# Reshaping a nanobody against staphylococcal general stress protein 13

The starting design is a nanobody that lays its three binding loops, the CDRs, across a surface made largely of strands on general stress protein 13 from Staphylococcus. All structures and outcomes here come from computational prediction and assessment of the interface, not from experiment.

Target sequence: MNNYKIGQHIKVRVTGIQPYGAFVETPNHTEGLIHISEIMDDYVHNLKKFLSEGQIVKAKILSIDDEGKLNLSLKDNDYFKIMSVRRKNNQY

Starting nanobody: QVQLVESGGGLAKPGGSLRLSCVATGTLFDINAKGWYRQAPGKDRELVAEIFSSGKTYYADSVKGRFTISRDDAKNAVYLQMSDLKSEDTAVYYCNIREFINTGSGPSVKHYWGQGTRVTVSS

Co-folded model of the target and the binder:
Amino acid sequence: MNNYKIGQHIKVRVTGIQPYGAFVETPNHTEGLIHISEIMDDYVHNLKKFLSEGQIVKAKILSIDDEGKLNLSLKDNDYFKIMSVRRKNNQY
Amino acid sequence: QVQLVESGGGLAKPGGSLRLSCVATGTLFDINAKGWYRQAPGKDRELVAEIFSSGKTYYADSVKGRFTISRDDAKNAVYLQMSDLKSEDTAVYYCNIREFINTGSGPSVKHYWGQGTRVTVSS
């Protein structure tokens, strides 16, 4: 039985980067995905500009699917909030 | 059908070295990462080291500076050079390859596992 709750902030390790999102793993080895639309408030075209494999980031649990896989967001992460402001100003 | 074959385990003394090898047979299409996990008796399996297709590496804190992961993409192989071995390194070591896949439930990662190779470090 996993102990994760929707709205919880957890540290996750990036384990894969794809055009649509980043795969992550929790400390107890639960799989998750951060969809590209959940990196910051503005739309992101290239996820690799913001995330790298092996990187540890703090993310918010948005939902848990039937298989126990986590869907996560970086929009509440302070670092990515700052990046979002800069990106809107630079239009890229 | 993909199979992973590990080799290189065995008995070592503290401070010694071993080199683990893992070769994949069969066809792998969209490789995400290759790595090594270990499981000591009575403990949970843990990630030891991982090398991503990008070339970036990750190491557990307990092995940093002592273990080195490397790969040979042409052979679908991954290696673990273990140096300065400690009794705490005693475990069964498992080769793992992660492949990006698409399922009916959406994008996912498929794990391939070897049967394991035992490493024993004792005086």

Residues are numbered sequentially along each chain, not by an antibody scheme, and replacements always belong to the nanobody.

In CDR1, Asn32 hydrogen-bonds to the backbone of target Thr15. In CDR2, Glu50 forms a salt bridge with target Arg13, Tyr58 rests against that arginine, Phe52 covers target Thr15, Glu53 and Gly54, and Lys56 hydrogen-bonds to target Ser52. CDR3 places Arg98 against target Thr15, Phe100 and Val109 against target Phe23, and Pro107 against target Tyr20.

## Asp30Lys/Asn32Asp/Tyr58Lys

The Asp30Lys/Asn32Asp/Tyr58Lys variant is expected to be a much weaker binder than the starting design. It has no reliable pose, so its contacts cannot be read. Asp30 only grazes target Gln18, but aspartate at 32 cannot donate a hydrogen bond as asparagine can, and lysine at 58 would bring positive charge toward target Arg13. The effects cannot be separated.

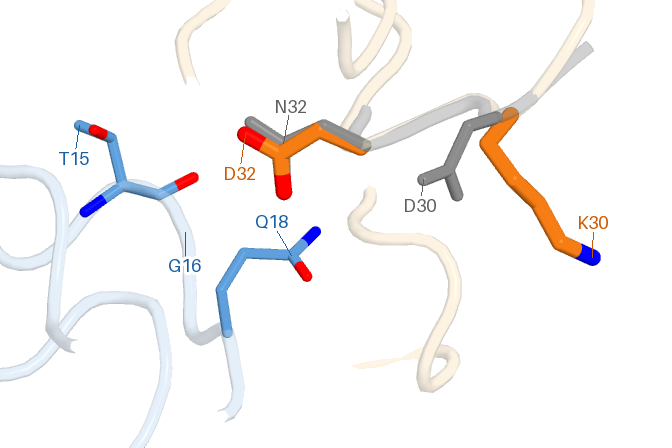
Asp30Lys and Asn32Asp are overlaid on the earlier pose near target Thr15, Gly16 and Gln18, with old side chains gray, new ones orange and target residues blue. Throughout, dashed lines are the polar contacts of just the one model drawn; some don't hold up in repeat predictions, and the text doesn't count them.

## Ser108Asp

Ser108Asp is computed to be essentially neutral and is not kept. The CDR3 serine skims target Phe23 and Glu31, whereas aspartate lies against target Lys69 and forms a salt bridge with it. It also approaches target Glu67, so attraction and repulsion may cancel.

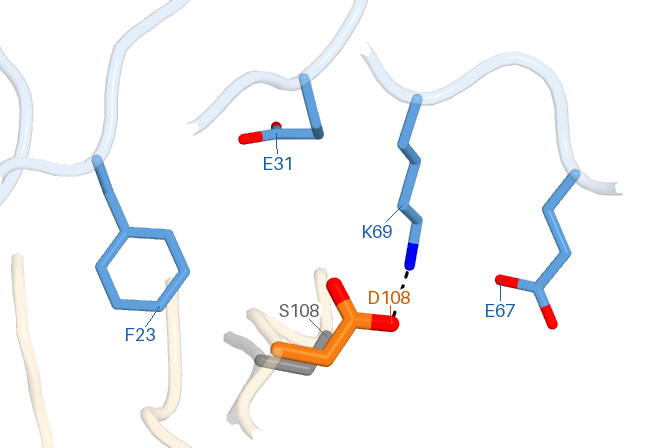
Ser108Asp is shown with target Phe23, Glu31, Glu67 and Lys69.

## Asn32His/Tyr58Arg/Ser105Asn

Together, Asn32His/Tyr58Arg/Ser105Asn are computed to be strongly unfavorable. The complex cannot be placed with confidence. Histidine may crowd the backbone of target Thr15, and arginine at 58 could repel target Arg13, while Ser105 has only a glancing contact with target Glu67 to lose.

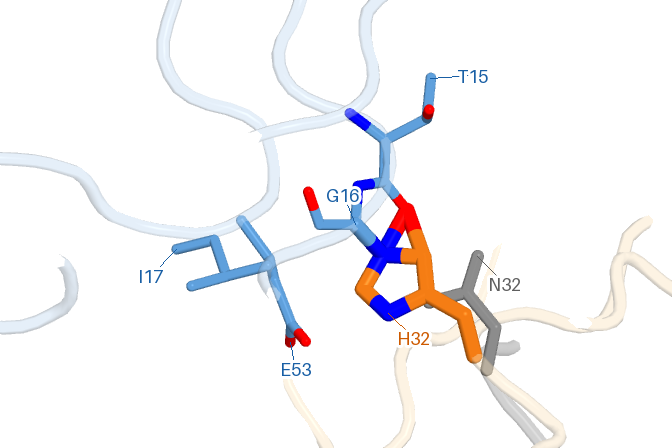
Asn32His is shown near target Thr15, Gly16, Ile17 and Glu53.

## Ser54Pro/Pro107Asp/Ser108Trp

A much weaker binder is expected from Ser54Pro/Pro107Asp/Ser108Trp, with no dependable pose. Proline constrains CDR2 beside target Glu53, aspartate removes the ring that meets target Tyr20, and tryptophan adds considerable bulk near target Phe23 and Glu31. Any of these could upset the fit.

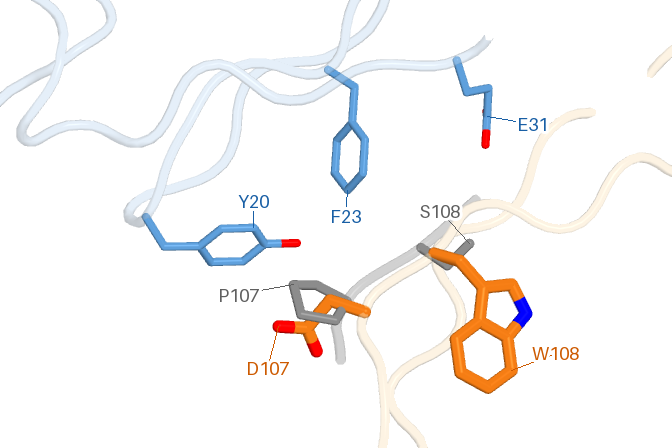
Pro107Asp and Ser108Trp are overlaid on the earlier pose beside target Tyr20, Phe23 and Glu31.

## Pro107Ile

Pro107Ile alone is computed to be unfavorable. Proline sits against target Tyr20 and makes a backbone hydrogen bond to target Lys69; with isoleucine, the pose becomes uncertain. Since both are nonpolar, proline's shape or its stiffening of CDR3 probably matters more than hydrophobicity.

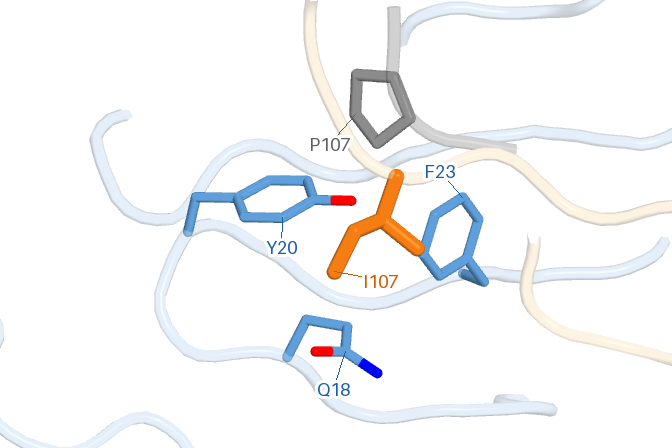
Pro107Ile is shown with target Gln18, Tyr20 and Phe23.

## Arg98Tyr

With Arg98Tyr, the nanobody is expected to be a weaker binder. Arginine leans on target Thr15 near the like charge of target Arg13, yet removing that apparent repulsion leaves no trustworthy pose. A rigid ring may suit this site less well than a flexible, positively charged chain.

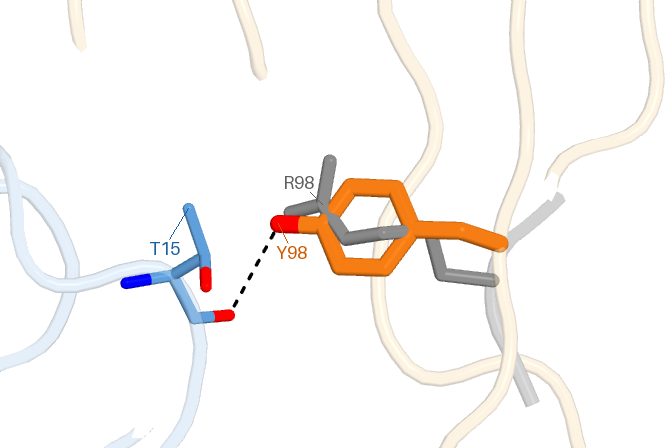
Arg98Tyr is shown beside target Thr15.

## Asn32Asp/Phe52Leu/Ser54Gly

The combination Asn32Asp/Phe52Leu/Ser54Gly is computed to be unfavorable, and its placement is unresolved. Besides changing the partner of the target's Thr15 backbone, it removes the flat ring covering target Thr15, Glu53 and Gly54 and may loosen CDR2 with a glycine. No single cause stands out.

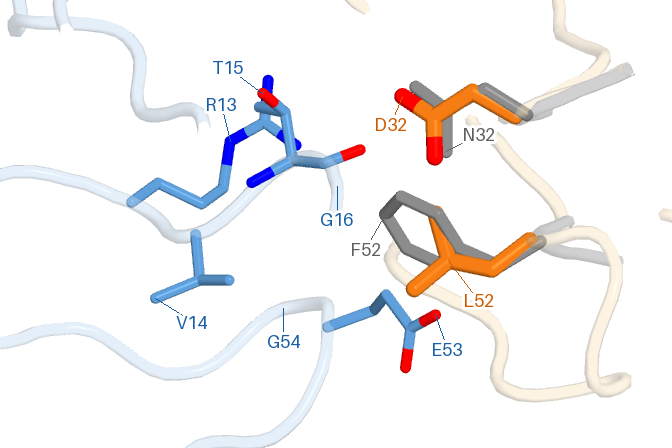
Phe52Leu and Asn32Asp are overlaid on the earlier pose near target Arg13, Thr15, Glu53 and Gly54.

## Lys56Arg

Lys56Arg leaves predicted binding about the same, so lysine stays. The hydrogen bond to target Ser52 gives way to one with the backbone of target Glu53, apparently an even exchange between similar side chains.

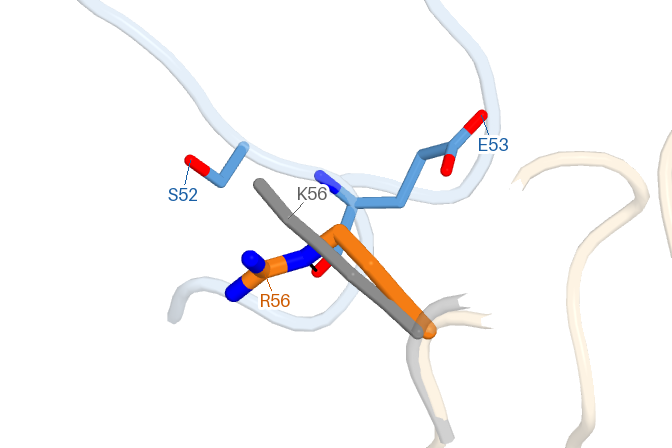
Lys56Arg is shown with target Ser52 and Glu53.

## Asp30Tyr/Tyr58Met/Val109Thr

Asp30Tyr/Tyr58Met/Val109Thr is expected to give a weaker binder, again without a settled pose. Tyrosine adds bulk near target Gln18, methionine removes the ring beside target Arg13, and threonine puts a hydroxyl where valine meets target Phe23. Poorer packing at the latter sites is a plausible explanation.

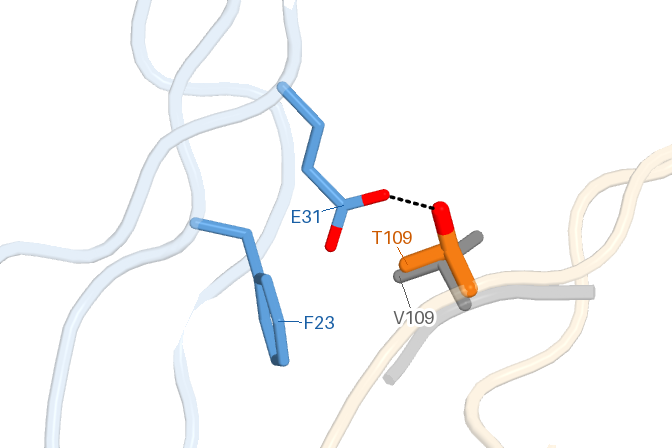
Val109Thr is shown with target Phe23 and Glu31.

## Glu50Tyr/Lys56Ser/Arg98Pro

Glu50Tyr/Lys56Ser/Arg98Pro is computed to be unfavorable and yields no convincing complex. It removes the acid that pairs with target Arg13, shortens the side chain reaching target Ser52, and puts proline at the base of CDR3, by target Thr15. The starting design remains the best so far.

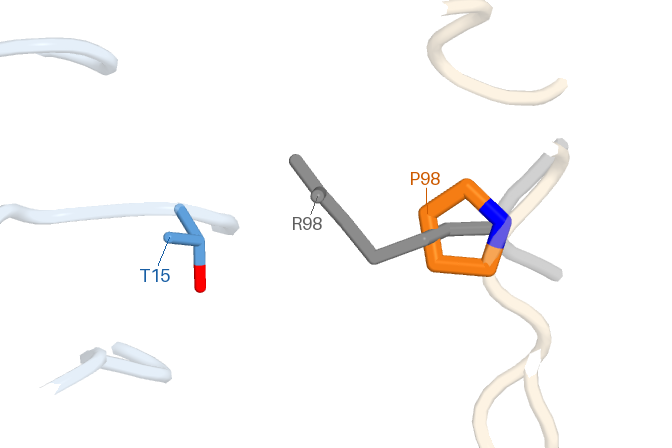
Arg98Pro is overlaid on the earlier pose beside target Thr15.

## Val109Leu

Val109Leu is expected to make a much stronger binder and becomes the best design so far. Both side chains contact target Phe23, but leucine reaches farther and probably fills the space better. Its neighbors adjust: Pro107 now also meets target Phe23, and Ser108 hydrogen-bonds to target Glu31. Farther off, Tyr58 loses contact with target Arg13, and Arg98 no longer lies close to that like charge.

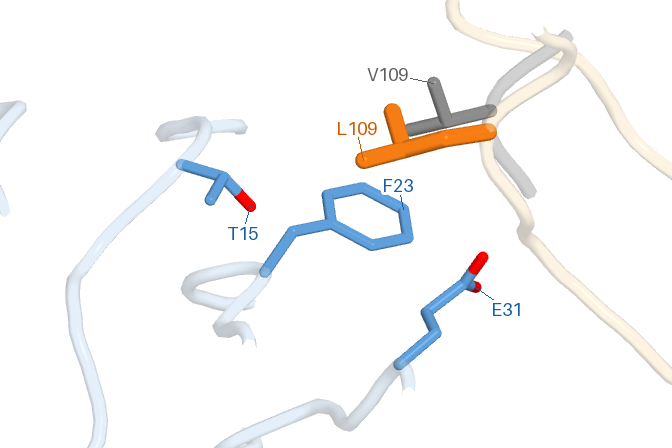
Val109Leu is shown with target Thr15, Phe23 and Glu31.

## Phe52Tyr/Ser54His/Ser108Asn

Against the Leu109 design, Phe52Tyr/Ser54His/Ser108Asn is computed to be unfavorable and is set aside. Tyr52 keeps the ring contacts and adds a hydrogen bond to target Arg13. However, His54 loses the hydrogen bond that serine now makes to target Glu53, and Asn108 switches from target Glu31 to target Lys69. These losses may outweigh the gains, which include a bond from the nanobody's His111 to target Glu31.

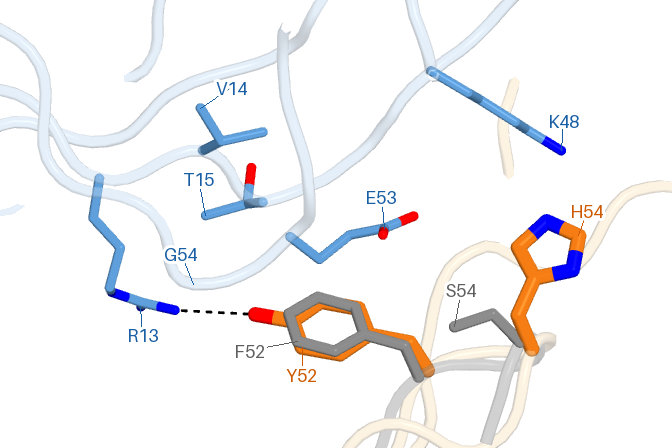
Phe52Tyr and Ser54His are shown near target Arg13, Thr15, Glu53 and Gly54.

## Asn32Arg/Phe100His/Ser108Gln

The Asn32Arg/Phe100His/Ser108Gln variant is expected to be a far weaker binder, and its pose is unreliable. Arginine may be too large beside target Thr15, histidine offers a smaller, more polar ring to target Gly16, Gln18 and Phe23, and glutamine may not preserve serine's bond to target Glu31.

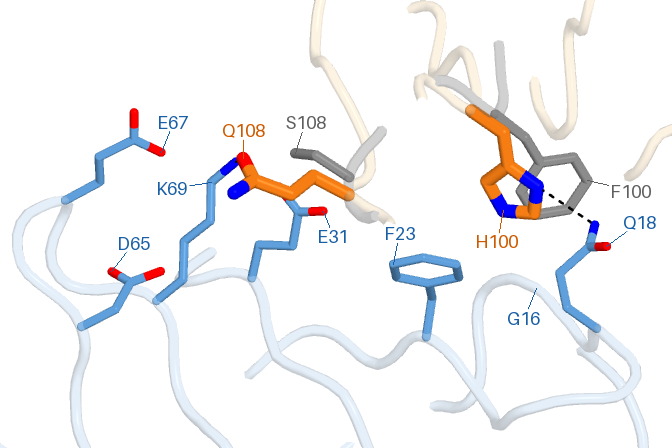
Phe100His and Ser108Gln are shown near target Gln18, Phe23, Glu31 and Lys69.

## Phe29Thr/Phe52Tyr/Phe100Tyr

Phe29Thr/Phe52Tyr/Phe100Tyr is computed to be favorable and is carried forward. Both tyrosines preserve the phenylalanines' packing while adding hydrogen bonds, Tyr52 to target Arg13 and Tyr100 to the backbone of target Ile17. The nanobody's position 29 makes no steady contact before or after.

Tyr58 returns to target Arg13, while Arg98 moves near that charge again and loses a hydrogen bond to the target's Thr15 backbone. The new hydroxyls are a likely source of the gain, though neither is tested alone.

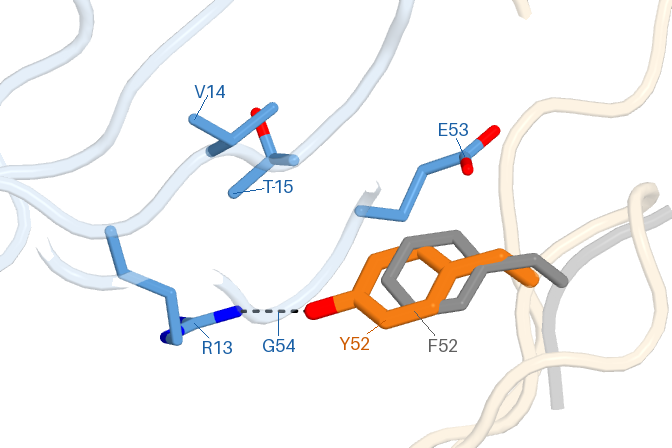
Phe52Tyr is shown with target Arg13, Val14, Thr15, Glu53 and Gly54.

## Asn32Ala/Arg98Lys/Thr103Ser

A stronger binder is expected from Asn32Ala/Arg98Lys/Thr103Ser, which becomes the best design so far. Lys98 is still near target Arg13, but it rests against target Thr15 and forms a salt bridge with target Glu25. Ala32 gives up the hydrogen bond to the target's Thr15 backbone, so that bond is dispensable here. Position 103 has no steady contact either way.

The framework also joins in: Tyr37 hydrogen-bonds to target Glu25 and touches target His29, with which Arg45 makes a backbone hydrogen bond. Ser108 lets go of target Glu31. The gain may reflect this overall reseating and cannot be assigned to one replacement.

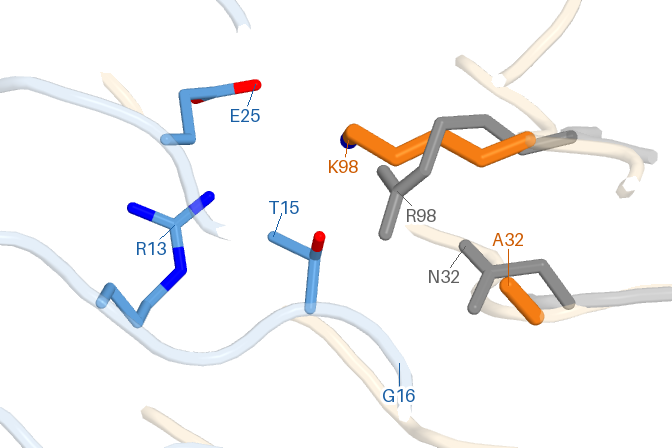
Arg98Lys and Asn32Ala are shown with target Arg13, Thr15, Gly16 and Glu25.

## Glu50Gln/Ser54Asn/Leu109Met

Despite its conservative chemistry, Glu50Gln/Ser54Asn/Leu109Met is computed to be highly unfavorable. Neutral Gln50 loses the salt bridge to target Arg13, and Leu47 and Tyr52 also lose their contacts with that arginine. Asn54 still hydrogen-bonds to target Glu53 but drops the backbone bond, while Met109 keeps target Phe23 but no longer packs against target Glu31. The unraveling around target Arg13 looks the likeliest cause.

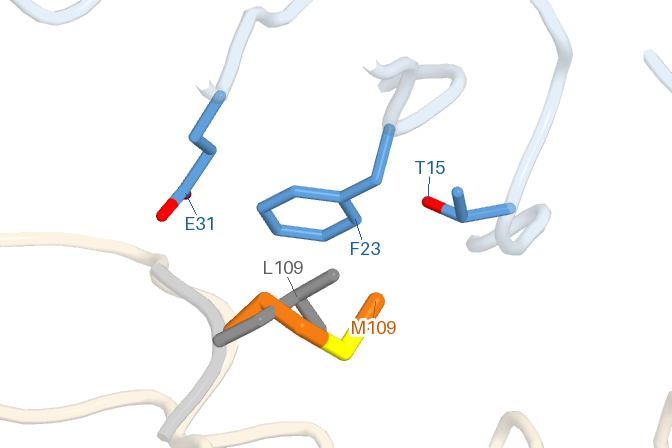
Leu109Met is shown with target Thr15, Phe23 and Glu31.

## Tyr58His/Tyr100Arg/Ser108Gly

Tyr58His/Tyr100Arg/Ser108Gly is expected to produce a much weaker binder. His58 retains contact with target Arg13 and Ile56 and adds a bond to the backbone of target Gly54, and Gly108 sheds only a marginal contact. Arg100 still reaches target Gln18 and Phe23 but loses the target's Gly16 and the bond to its Ile17 backbone. Losing that ring is probably costly, although glycine could also loosen the loop.

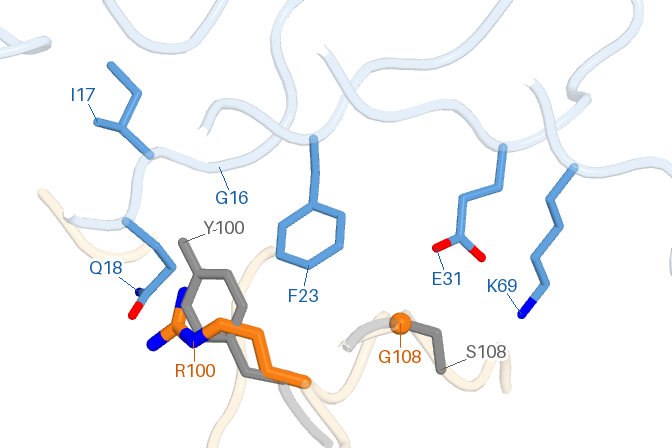
Tyr100Arg and Ser108Gly are shown near target Gly16, Ile17, Gln18, Phe23 and Glu31.

## What the target asks of a binder

The best design overall carries Phe29Thr/Asn32Ala/Phe52Tyr/Arg98Lys/Phe100Tyr/Thr103Ser/Val109Leu. It has a confidently modeled interface and is expected to be a much stronger binder than the starting design.

Final nanobody: QVQLVESGGGLAKPGGSLRLSCVATGTLTDIAAKGWYRQAPGKDRELVAEIYSSGKTYYADSVKGRFTISRDDAKNAVYLQMSDLKSEDTAVYYCNIKEYINSGSGPSLKHYWGQGTRVTVSS

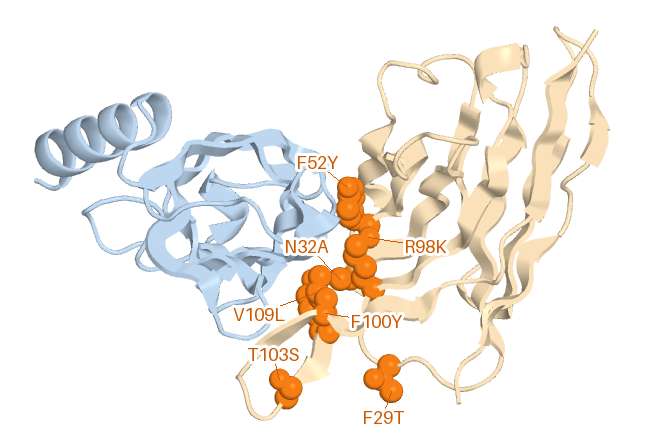
The final complex is shown with the target pale blue, the nanobody pale orange and the side chains that differ from the start as orange spheres.

The predictions favor close nonpolar packing around the target's Phe23 and Tyr20. The clearest evidence, from single replacements, supports leucine at nanobody position 109 and proline at 107. Tyrosine at 100 appears to complete this patch while reaching the target's Ile17 backbone.

On the polar side, they favor surrounding target Arg13 with an acid at 50 and aromatic rings at 52 and 58, pairing a flexible lysine at 98 with target Glu25, and offering serine at 54 to target Glu53. Alanine suffices at 32. These preferences rest mostly on combined replacements and are less certain.

Tyrosine at 98 and isoleucine at 107 are computed to be unfavorable on their own. The predictions also discourage combinations that remove the acid at 50, put positive charge at 58 or 100, or place bulky or charged residues at 32. An added salt bridge is not enough in itself, as aspartate at 108 shows: the neighboring charges appear to count as well.